Interviewer: What chemical problem does this site pose?

Designer: It mixes greasy and charged side chains across strands, helices and loops, so a binder must shed water without stranding polar groups. The target is an unannotated protein, possibly a single domain, from an Actinomycetes bacterium. Every structure and every shift in binding here is computed, not measured.

Interviewer: The target reads: MIDMDAPQVAMQRGKELSEKLRAVNGVVEVRGKGLLLAAELKPELDAKKIASQLLDQGLIVNGVTSHALRLAPPLTVSSAEIDEAISIIKQVVQ

The starting nanobody, numbered sequentially rather than by an antibody scheme, reads: DVQLVESGGGLVQAGGSLRVSCAASGRTSGVNLMGWFRQAPGKEREFVAAINLSGGSTYYADSVKGRFTISRDSAKNTVYLQMNSLKPEDTAVYYCAAAEVRKDFGLILLSSFGYWGQGTQVTVSS

Computed backbone of the complex, before any changes:
């Protein structure tokens, strides 16, 4: 029996982030696995503008595509950091 | 343990230019993101600019885009912030910050920066 704390915590944090992103008004889909996620935005939202606004609030996203934000937080990301990130995303996207 | 030392702050007239530097020393091999924050009296510390040391990507706050440029000298473990077209609103203490983050920077917050300099005062007179 192997208890793999770090990998299992990272999977739990990825599930937590994905669920909270899906709950944001303006996010229509979340794709990916673990901590490597893409949040698809409503088509009327400009992902480059949203990423710039997130940066102004201190949140650096991994990248942007047409209507998606890419997120790849560190394996050590905490629930508090996730909540802070979600709060910032809500301010900008909603 | 990482030490960050800012230099180059000072007094400059509006419309002028100033360049601030941040030298990193100590155990810097894990540091992959460096940036600048600023804090005016009575205000919260705010993001100014950052550079990803692995790929060289740069990030700017909207309030400084087109006026400020962040750059690096990898041979000297130094980042620079070139500040042009300065406004009185740019008056603040400017802090260098560094982070040890994963290669794929997707969720980097102010709270993710673990190393901070002492700050250098920039004053822009009208």
């Amino acid at each position: 029996m192997i208890d793999m704390d770090a990998p299992q915590v990272a999977m739990q944090r990825g599930k937590e982030l994905s669920e909270k992103l899906r709950a944001v008004n303006g996010v229509v889909e979340v794709r990916g696995k673990g901590l490597l996620l893409a949040a698809e935005l409503k088509p009327e939202l400009d992902a480059k503008k949203i990423a710039s606004q997130l940066l102004d609030q201190g949140l650096i996203v991994n990248g942007v595509t047409s209507h998606a934000l890419r997120l790849a937080p560190p394996l050590t990301v905490s629930s508090a950091e996730i909540d802070e990130a979600i709060s910032i995303i809500k301010q900008v996207v909603q | 343990d990482v030490q960050l030392v800012e230099s180059g702050g000072g007094l400059v007239q509006a419309g002028g230019s100033l360049r601030v530097s941040c030298a990193a020393s100590g155990r810097t091999s894990g540091v992959n993101l460096m940036g600048w924050f600023r804090q005016a009296p009575g205000k919260e510390r705010e993001f100014v600019a950052a550079i990803n040391l692995s790929g060289g990507s740069t990030y700017y706050a909207d309030s400084v885009k087109g006026r400020f440029t962040i750059s690096r000298d990898s041979a000297k473990n130094t980042v620079y912030l070139q500040m042009n077209s300065l406004k009185p609103e740019d008056t603040a203490v400017y802090y260098c910050a560094a982070a040890e983050v994963r290669k794929d920077f997707g969720l980097i917050l102010l709270s993710s920066f673990g190393y901070w300099g002492q700050g250098t005062q920039v004053t822009v007179s009208s």

Each mutant is built on and compared with the best design so far, the reference. Does the first bind more or less avidly with alanine in place of Asp104 and valine in place of Gly106, in the binder's CDR3 loop?

Designer: Less avidly, by prediction. The changes remove a charge and stiffen the loop, but neither this mutant nor the starting design docks convincingly, so contacts offer no explanation.

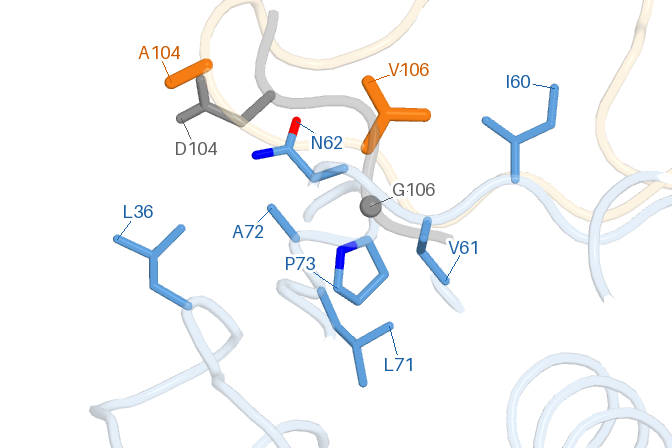
Alanine in place of Asp104 and valine in place of Gly106 near target Ile60, Asn62 and Ala72, with old side chains gray, new ones orange and target residues blue. In every panel, a dashed line is a polar contact in that particular model; only those that persist from model to model count as bonds in the text.

Interviewer: Is affinity likely to rise or fall with valine in place of Gly106 and aspartate in place of Ser111, also in CDR3?

Designer: Likely to fall, again without a reliable pose. Both mutants share the valine, which makes it a suspect, but it never appears alone.

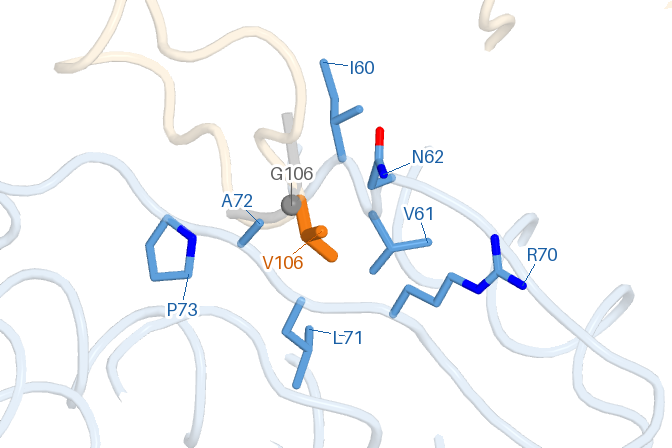
Valine in place of Gly106 near target Asn62, Arg70 and Ala72.

Interviewer: Would alanine in place of Tyr59, in CDR2, and threonine in place of Ser111 help or hurt?

Designer: Hurt, the prediction says. An aromatic ring goes and a methyl group arrives, but docking remains too uncertain to blame either. The starting design stays the reference.

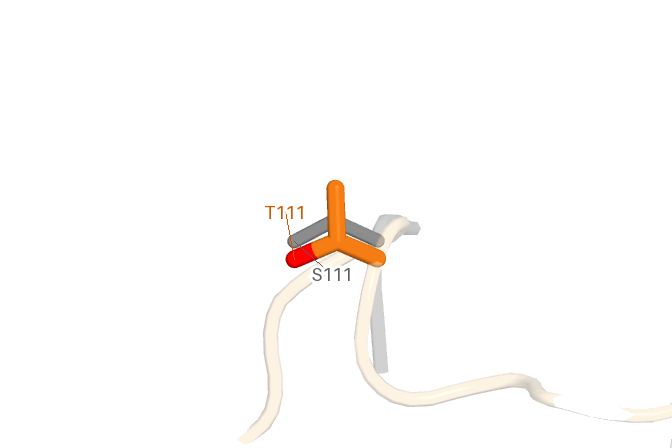
Threonine in place of Ser111, with the old binder laid onto the new pose and no target residue close enough to draw.

Interviewer: What does aspartate in place of Gly55, in CDR2, do to the strength of the complex?

Designer: It strengthens the modelled complex greatly and becomes the reference. A credible pose appears, with CDR3 bonding to the target's backbone. Asp55 itself only grazes target Asn62, too little to explain the gain.

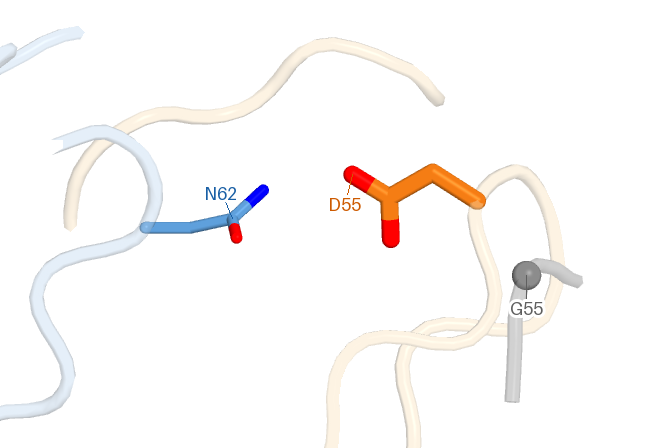
Aspartate in place of Gly55 beside target Asn62.

Interviewer: Is complex formation favoured or disfavoured by tryptophan in place of Gly106?

Designer: Strongly disfavoured in the prediction, with no dependable pose left. In the reference, Gly106 makes backbone-to-backbone hydrogen bonds with target Asn62 and Ala72. So close an approach probably leaves no room for an indole ring.

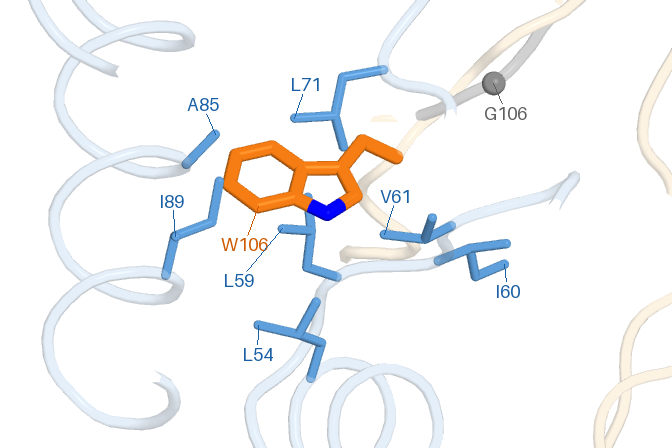
Tryptophan in place of Gly106, laid onto the reference pose near target Leu59, Val61 and Leu71.

Interviewer: Good or bad for binding: serine in place of Asp55?

Designer: Very bad, as computed. The light touch on target Asn62 goes, along with any clear pose. Since neither glycine nor serine matches aspartate, the carboxylate may matter, though the contacts don't show how.

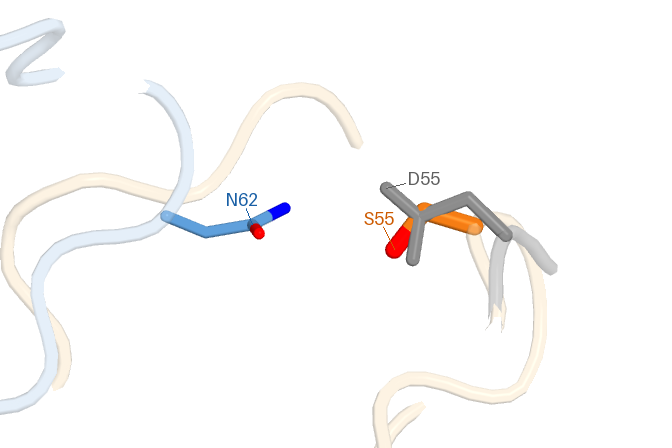
Serine in place of Asp55, laid onto the reference pose beside target Asn62.

Interviewer: Does a mutant with arginine in place of Gly106 bind more or less avidly?

Designer: Far less avidly, by prediction. The pose with glycine's bonds to target Asn62 and Ala72 no longer holds. Arginine and tryptophan differ chemically but are both large, which suggests crowding.

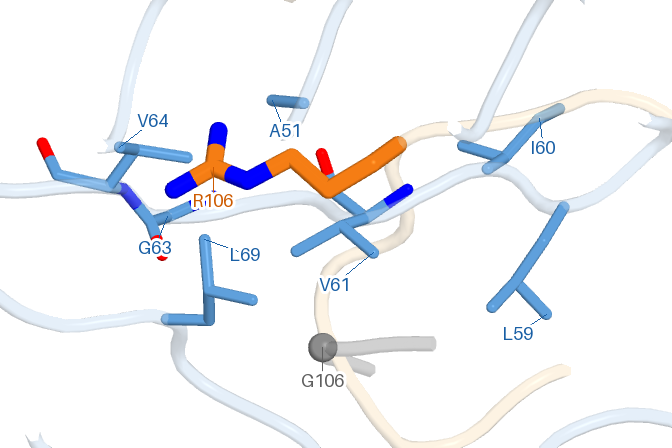
Arginine in place of Gly106, laid onto the reference pose near target Ile60, Val61 and Leu69.

Interviewer: Assess arginine in place of both Ser111 and Ser112, in CDR3. Is affinity gained or lost?

Designer: Likely gained, and this becomes the reference. Ser111 only brushes target Glu84, whereas Arg111 rests against it and forms a salt bridge. Ser112 hydrogen-bonds to target Glu81, whereas Arg112 makes a salt bridge there, packs against Pro74 and hydrogen-bonds to Thr76, backbone included. Long, positive side chains seem to suit this acidic helix, even though binder Tyr59 and Phe105 stop packing against target Asn62. Neither arginine can take sole credit.

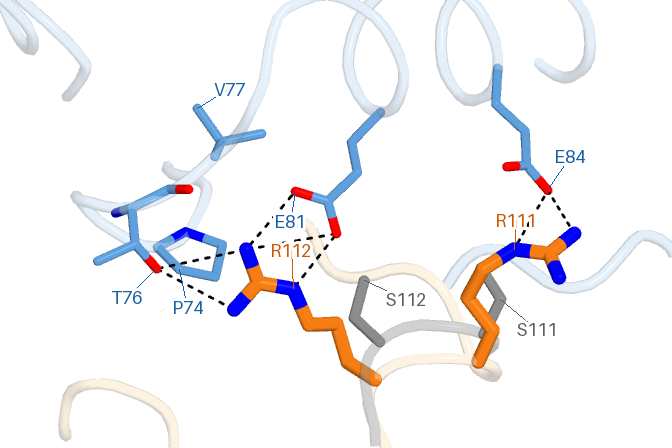
Arginine in place of Ser111 and Ser112 near target Pro74, Thr76, Glu81 and Glu84.

Interviewer: Would arginine in place of Asp104 and aspartate in place of Leu110, both in CDR3, help or hurt?

Designer: They are predicted to hurt badly, leaving the pose uncertain. Asp104 has a salt bridge and a backbone hydrogen bond to target Arg70, which another arginine would probably repel. Leu110 covers target Leu55, Gly58 and Ile60, a nonpolar patch ill suited to a carboxylate, and bonds to Gly58 through the backbone. Either change could be responsible.

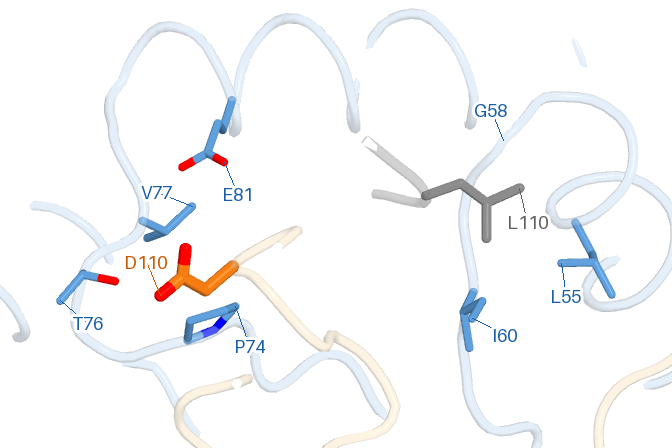
Aspartate in place of Leu110, laid onto the reference pose near target Leu55, Gly58 and Ile60.

Interviewer: What does lysine in place of Asn32, in CDR1, do to the complex?

Designer: It weakens the predicted complex severely, and no convincing pose remains. Asn32 has no consistent contact with the target, so the interface doesn't explain this.

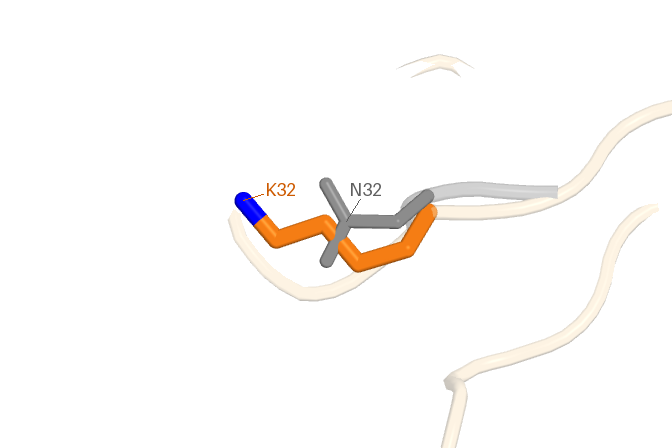
Lysine in place of Asn32, laid onto the reference pose, with no target residue close enough to draw.

Interviewer: Is complex formation favoured by isoleucine in place of Leu107, in CDR3, and serine in place of Arg112?

Designer: It is predicted to be about unaffected, so the reference stands. Ile107 keeps leucine's packing against target Val61, Leu71 and Pro73 but loses Leu59 and the backbone bond to Ala72. Ser112 gives up arginine's contacts and merely skims Glu81. Meanwhile, binder Phe105 settles against target Ile60 and Asn62, and binder Phe113 against Ile60, perhaps compensating.

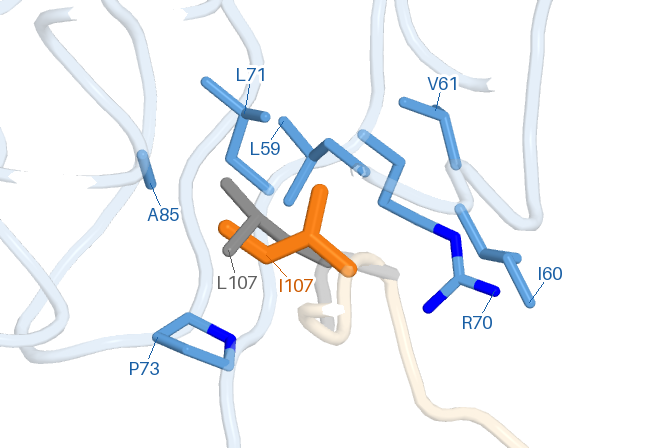
Isoleucine in place of Leu107 among target Leu59, Val61, Leu71 and Pro73.

Interviewer: Good or bad: alanine in place of Gly106 and methionine in place of Ile108, in CDR3?

Designer: Bad for predicted binding. Ala106 packs against target Asn62, Arg70 and Ala72, keeping the backbone bond to Ala72 but not Asn62. Met108 keeps its backbone bond to target Ile60 but loses isoleucine's packing on Ile60 and Pro74. Binder Phe105 also loses its bond to Arg70, while binder Arg102 and Arg112 gain contacts with target Leu35 and Glu81, respectively. Either change may unsettle the loop's fit.

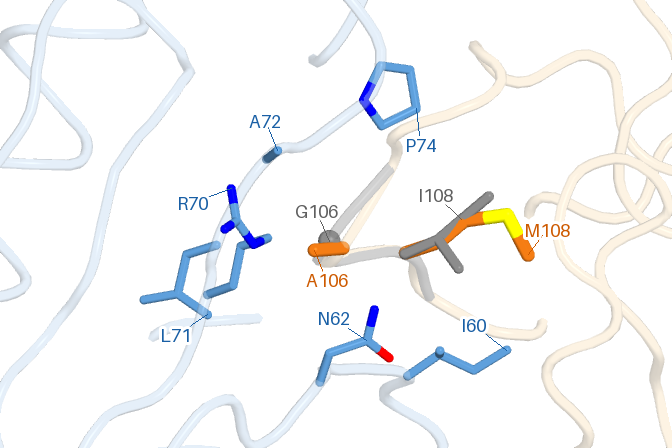
Alanine in place of Gly106 and methionine in place of Ile108 near target Ile60, Asn62, Ala72 and Pro74.

Interviewer: Is binding more or less avid with lysine in place of Leu109, in CDR3, and asparagine in place of Arg112?

Designer: Much less avid, as modelled, with no trustworthy pose. Leu109 lies against target Leu59, Glu81 and Glu84. Those acids might seem to invite lysine, but the spot probably needs nonpolar bulk. Asparagine also cannot replace Arg112's salt bridge, although the earlier tolerance of serine there points more toward the lysine.

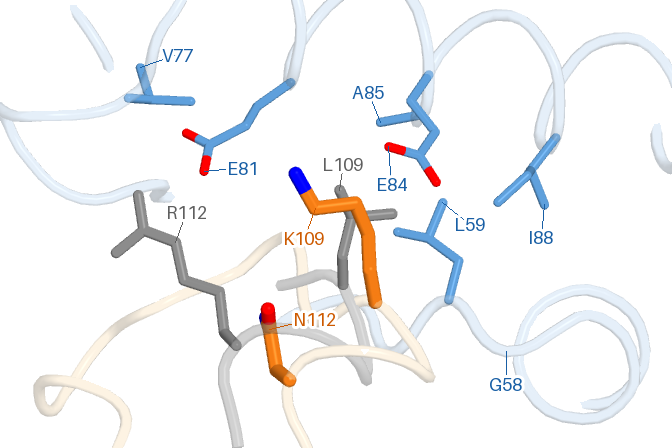
Lysine in place of Leu109 and asparagine in place of Arg112 near target Leu59, Glu81 and Glu84.

Interviewer: Is affinity likely to rise or fall with valine in place of Leu109 and methionine in place of Leu110?

Designer: Likely to fall sharply, and the docking becomes unreliable. Both replacements are hydrophobic, so shape may matter too. Valine may not reach target Leu59, or flexible methionine may fit Leu55 and Ile60 less snugly.

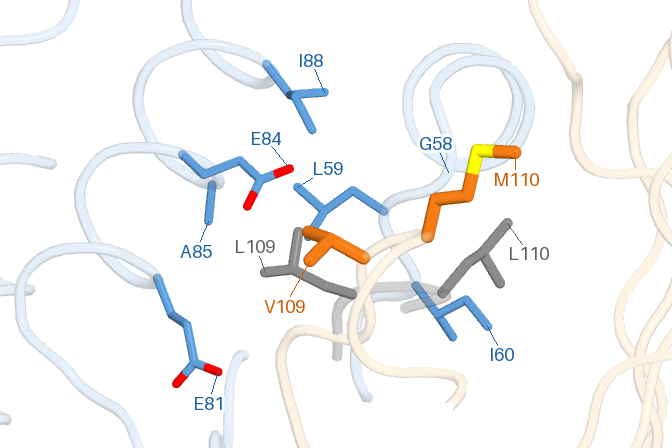
Valine in place of Leu109 and methionine in place of Leu110 near target Gly58, Leu59 and Ile60.

Interviewer: Would tyrosine in place of Leu107 help or hurt?

Designer: Hurt, according to the prediction. Tyrosine keeps leucine's contacts and adds target Ala85, while binder Phe105 regains target Asn62. The contacts don't explain the loss, though a rigid ring with a hydroxyl may sit poorly in this greasy pocket.

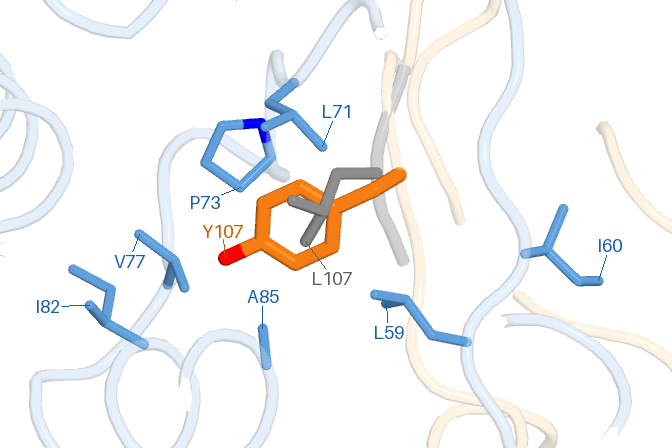
Tyrosine in place of Leu107 among target Leu59, Leu71, Pro73 and Ala85.

Interviewer: What do glycine in place of Arg102 and valine in place of Ile108, both in CDR3, do to the complex?

Designer: They strengthen it in the model, and this mutant becomes the reference. Arg102 only skirts target Leu36, Pro73, Pro74 and Leu75, and glycine makes no lasting contact. Val108 keeps the backbone bond to target Ile60 and the packing on Pro74, but stops packing on Ile60. Binder Val101 now meets Pro74 and binder Leu107 reaches target Leu17, although Gly106 loses its bond to Asn62. Trimming either side chain may let the loop seat better.

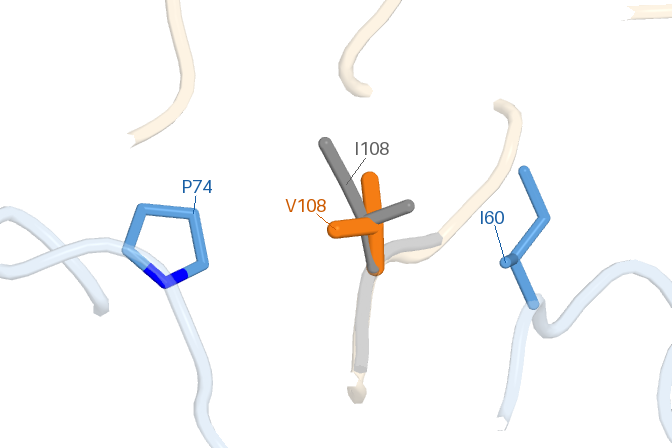
Valine in place of Ile108 near target Ile60 and Pro74.

Interviewer: Is complex formation favoured or disfavoured by glutamine in place of Leu107 and isoleucine in place of Val108?

Designer: Heavily disfavoured in the prediction, with no settled pose. Leu107 nestles among target Leu17, Leu59, Leu71, Pro73 and Ala85, where burying an amide should be costly. Isoleucine at 108 is compatible with docking in earlier references, so glutamine is the likelier cause.

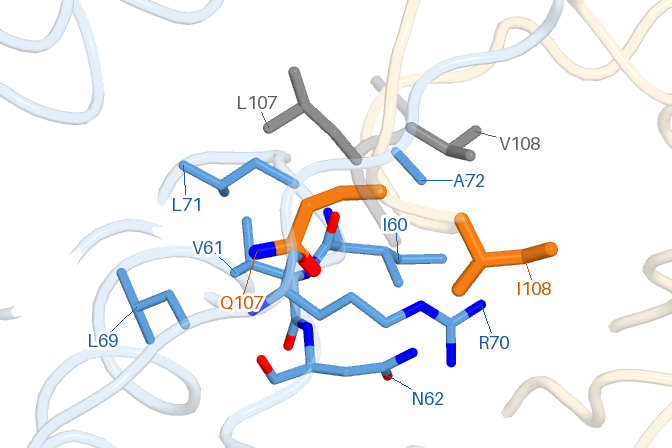
Glutamine in place of Leu107 and isoleucine in place of Val108, laid onto the reference pose near target Ile60, Val61 and Leu71.

Interviewer: Which design comes out best overall?

Designer: The one carrying Asp55, Gly102, Val108, Arg111 and Arg112. It has a confident modelled interface and is predicted to bind far better than the start.

Its sequence is: DVQLVESGGGLVQAGGSLRVSCAASGRTSGVNLMGWFRQAPGKEREFVAAINLSDGSTYYADSVKGRFTISRDSAKNTVYLQMNSLKPEDTAVYYCAAAEVGKDFGLVLLRRFGYWGQGTQVTVSS

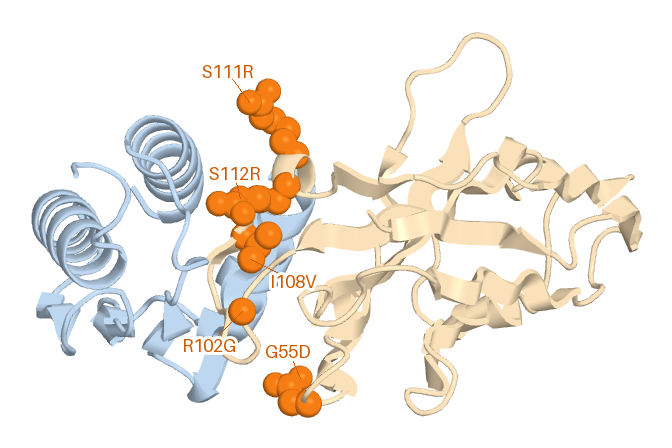
The final complex, with the target pale blue, the binder pale orange and side chains that differ from the start as orange spheres.

Interviewer: What does this target want from a binder?

Designer: The predictions favour a CDR3 whose backbone pairs with the target's, through binder Gly106 to Ala72, Val108 to Ile60 and Leu110 to Gly58. Binder Asp104 and Phe105 add bonds to target Arg70. Outside that loop, binder Leu33 and Tyr59 cover target Ile60, Phe47 meets Leu55, and Lys65 bonds to Ser52.

On the binder, they favour glycine at 106, leucine at 107, 109 and 110 against the nonpolar surface, and compact residues at 102 and 108 as a pair. Arginines at 111 and 112 suit target Glu84 and Glu81, though Arg112 appears replaceable in at least one setting. Asp55 and Asn32 are worth keeping, for reasons the contacts leave open.

They disfavour bulk at 106, tyrosine at 107 and, judging from paired changes, a positive charge at 104 or polar and charged replacements for the leucines.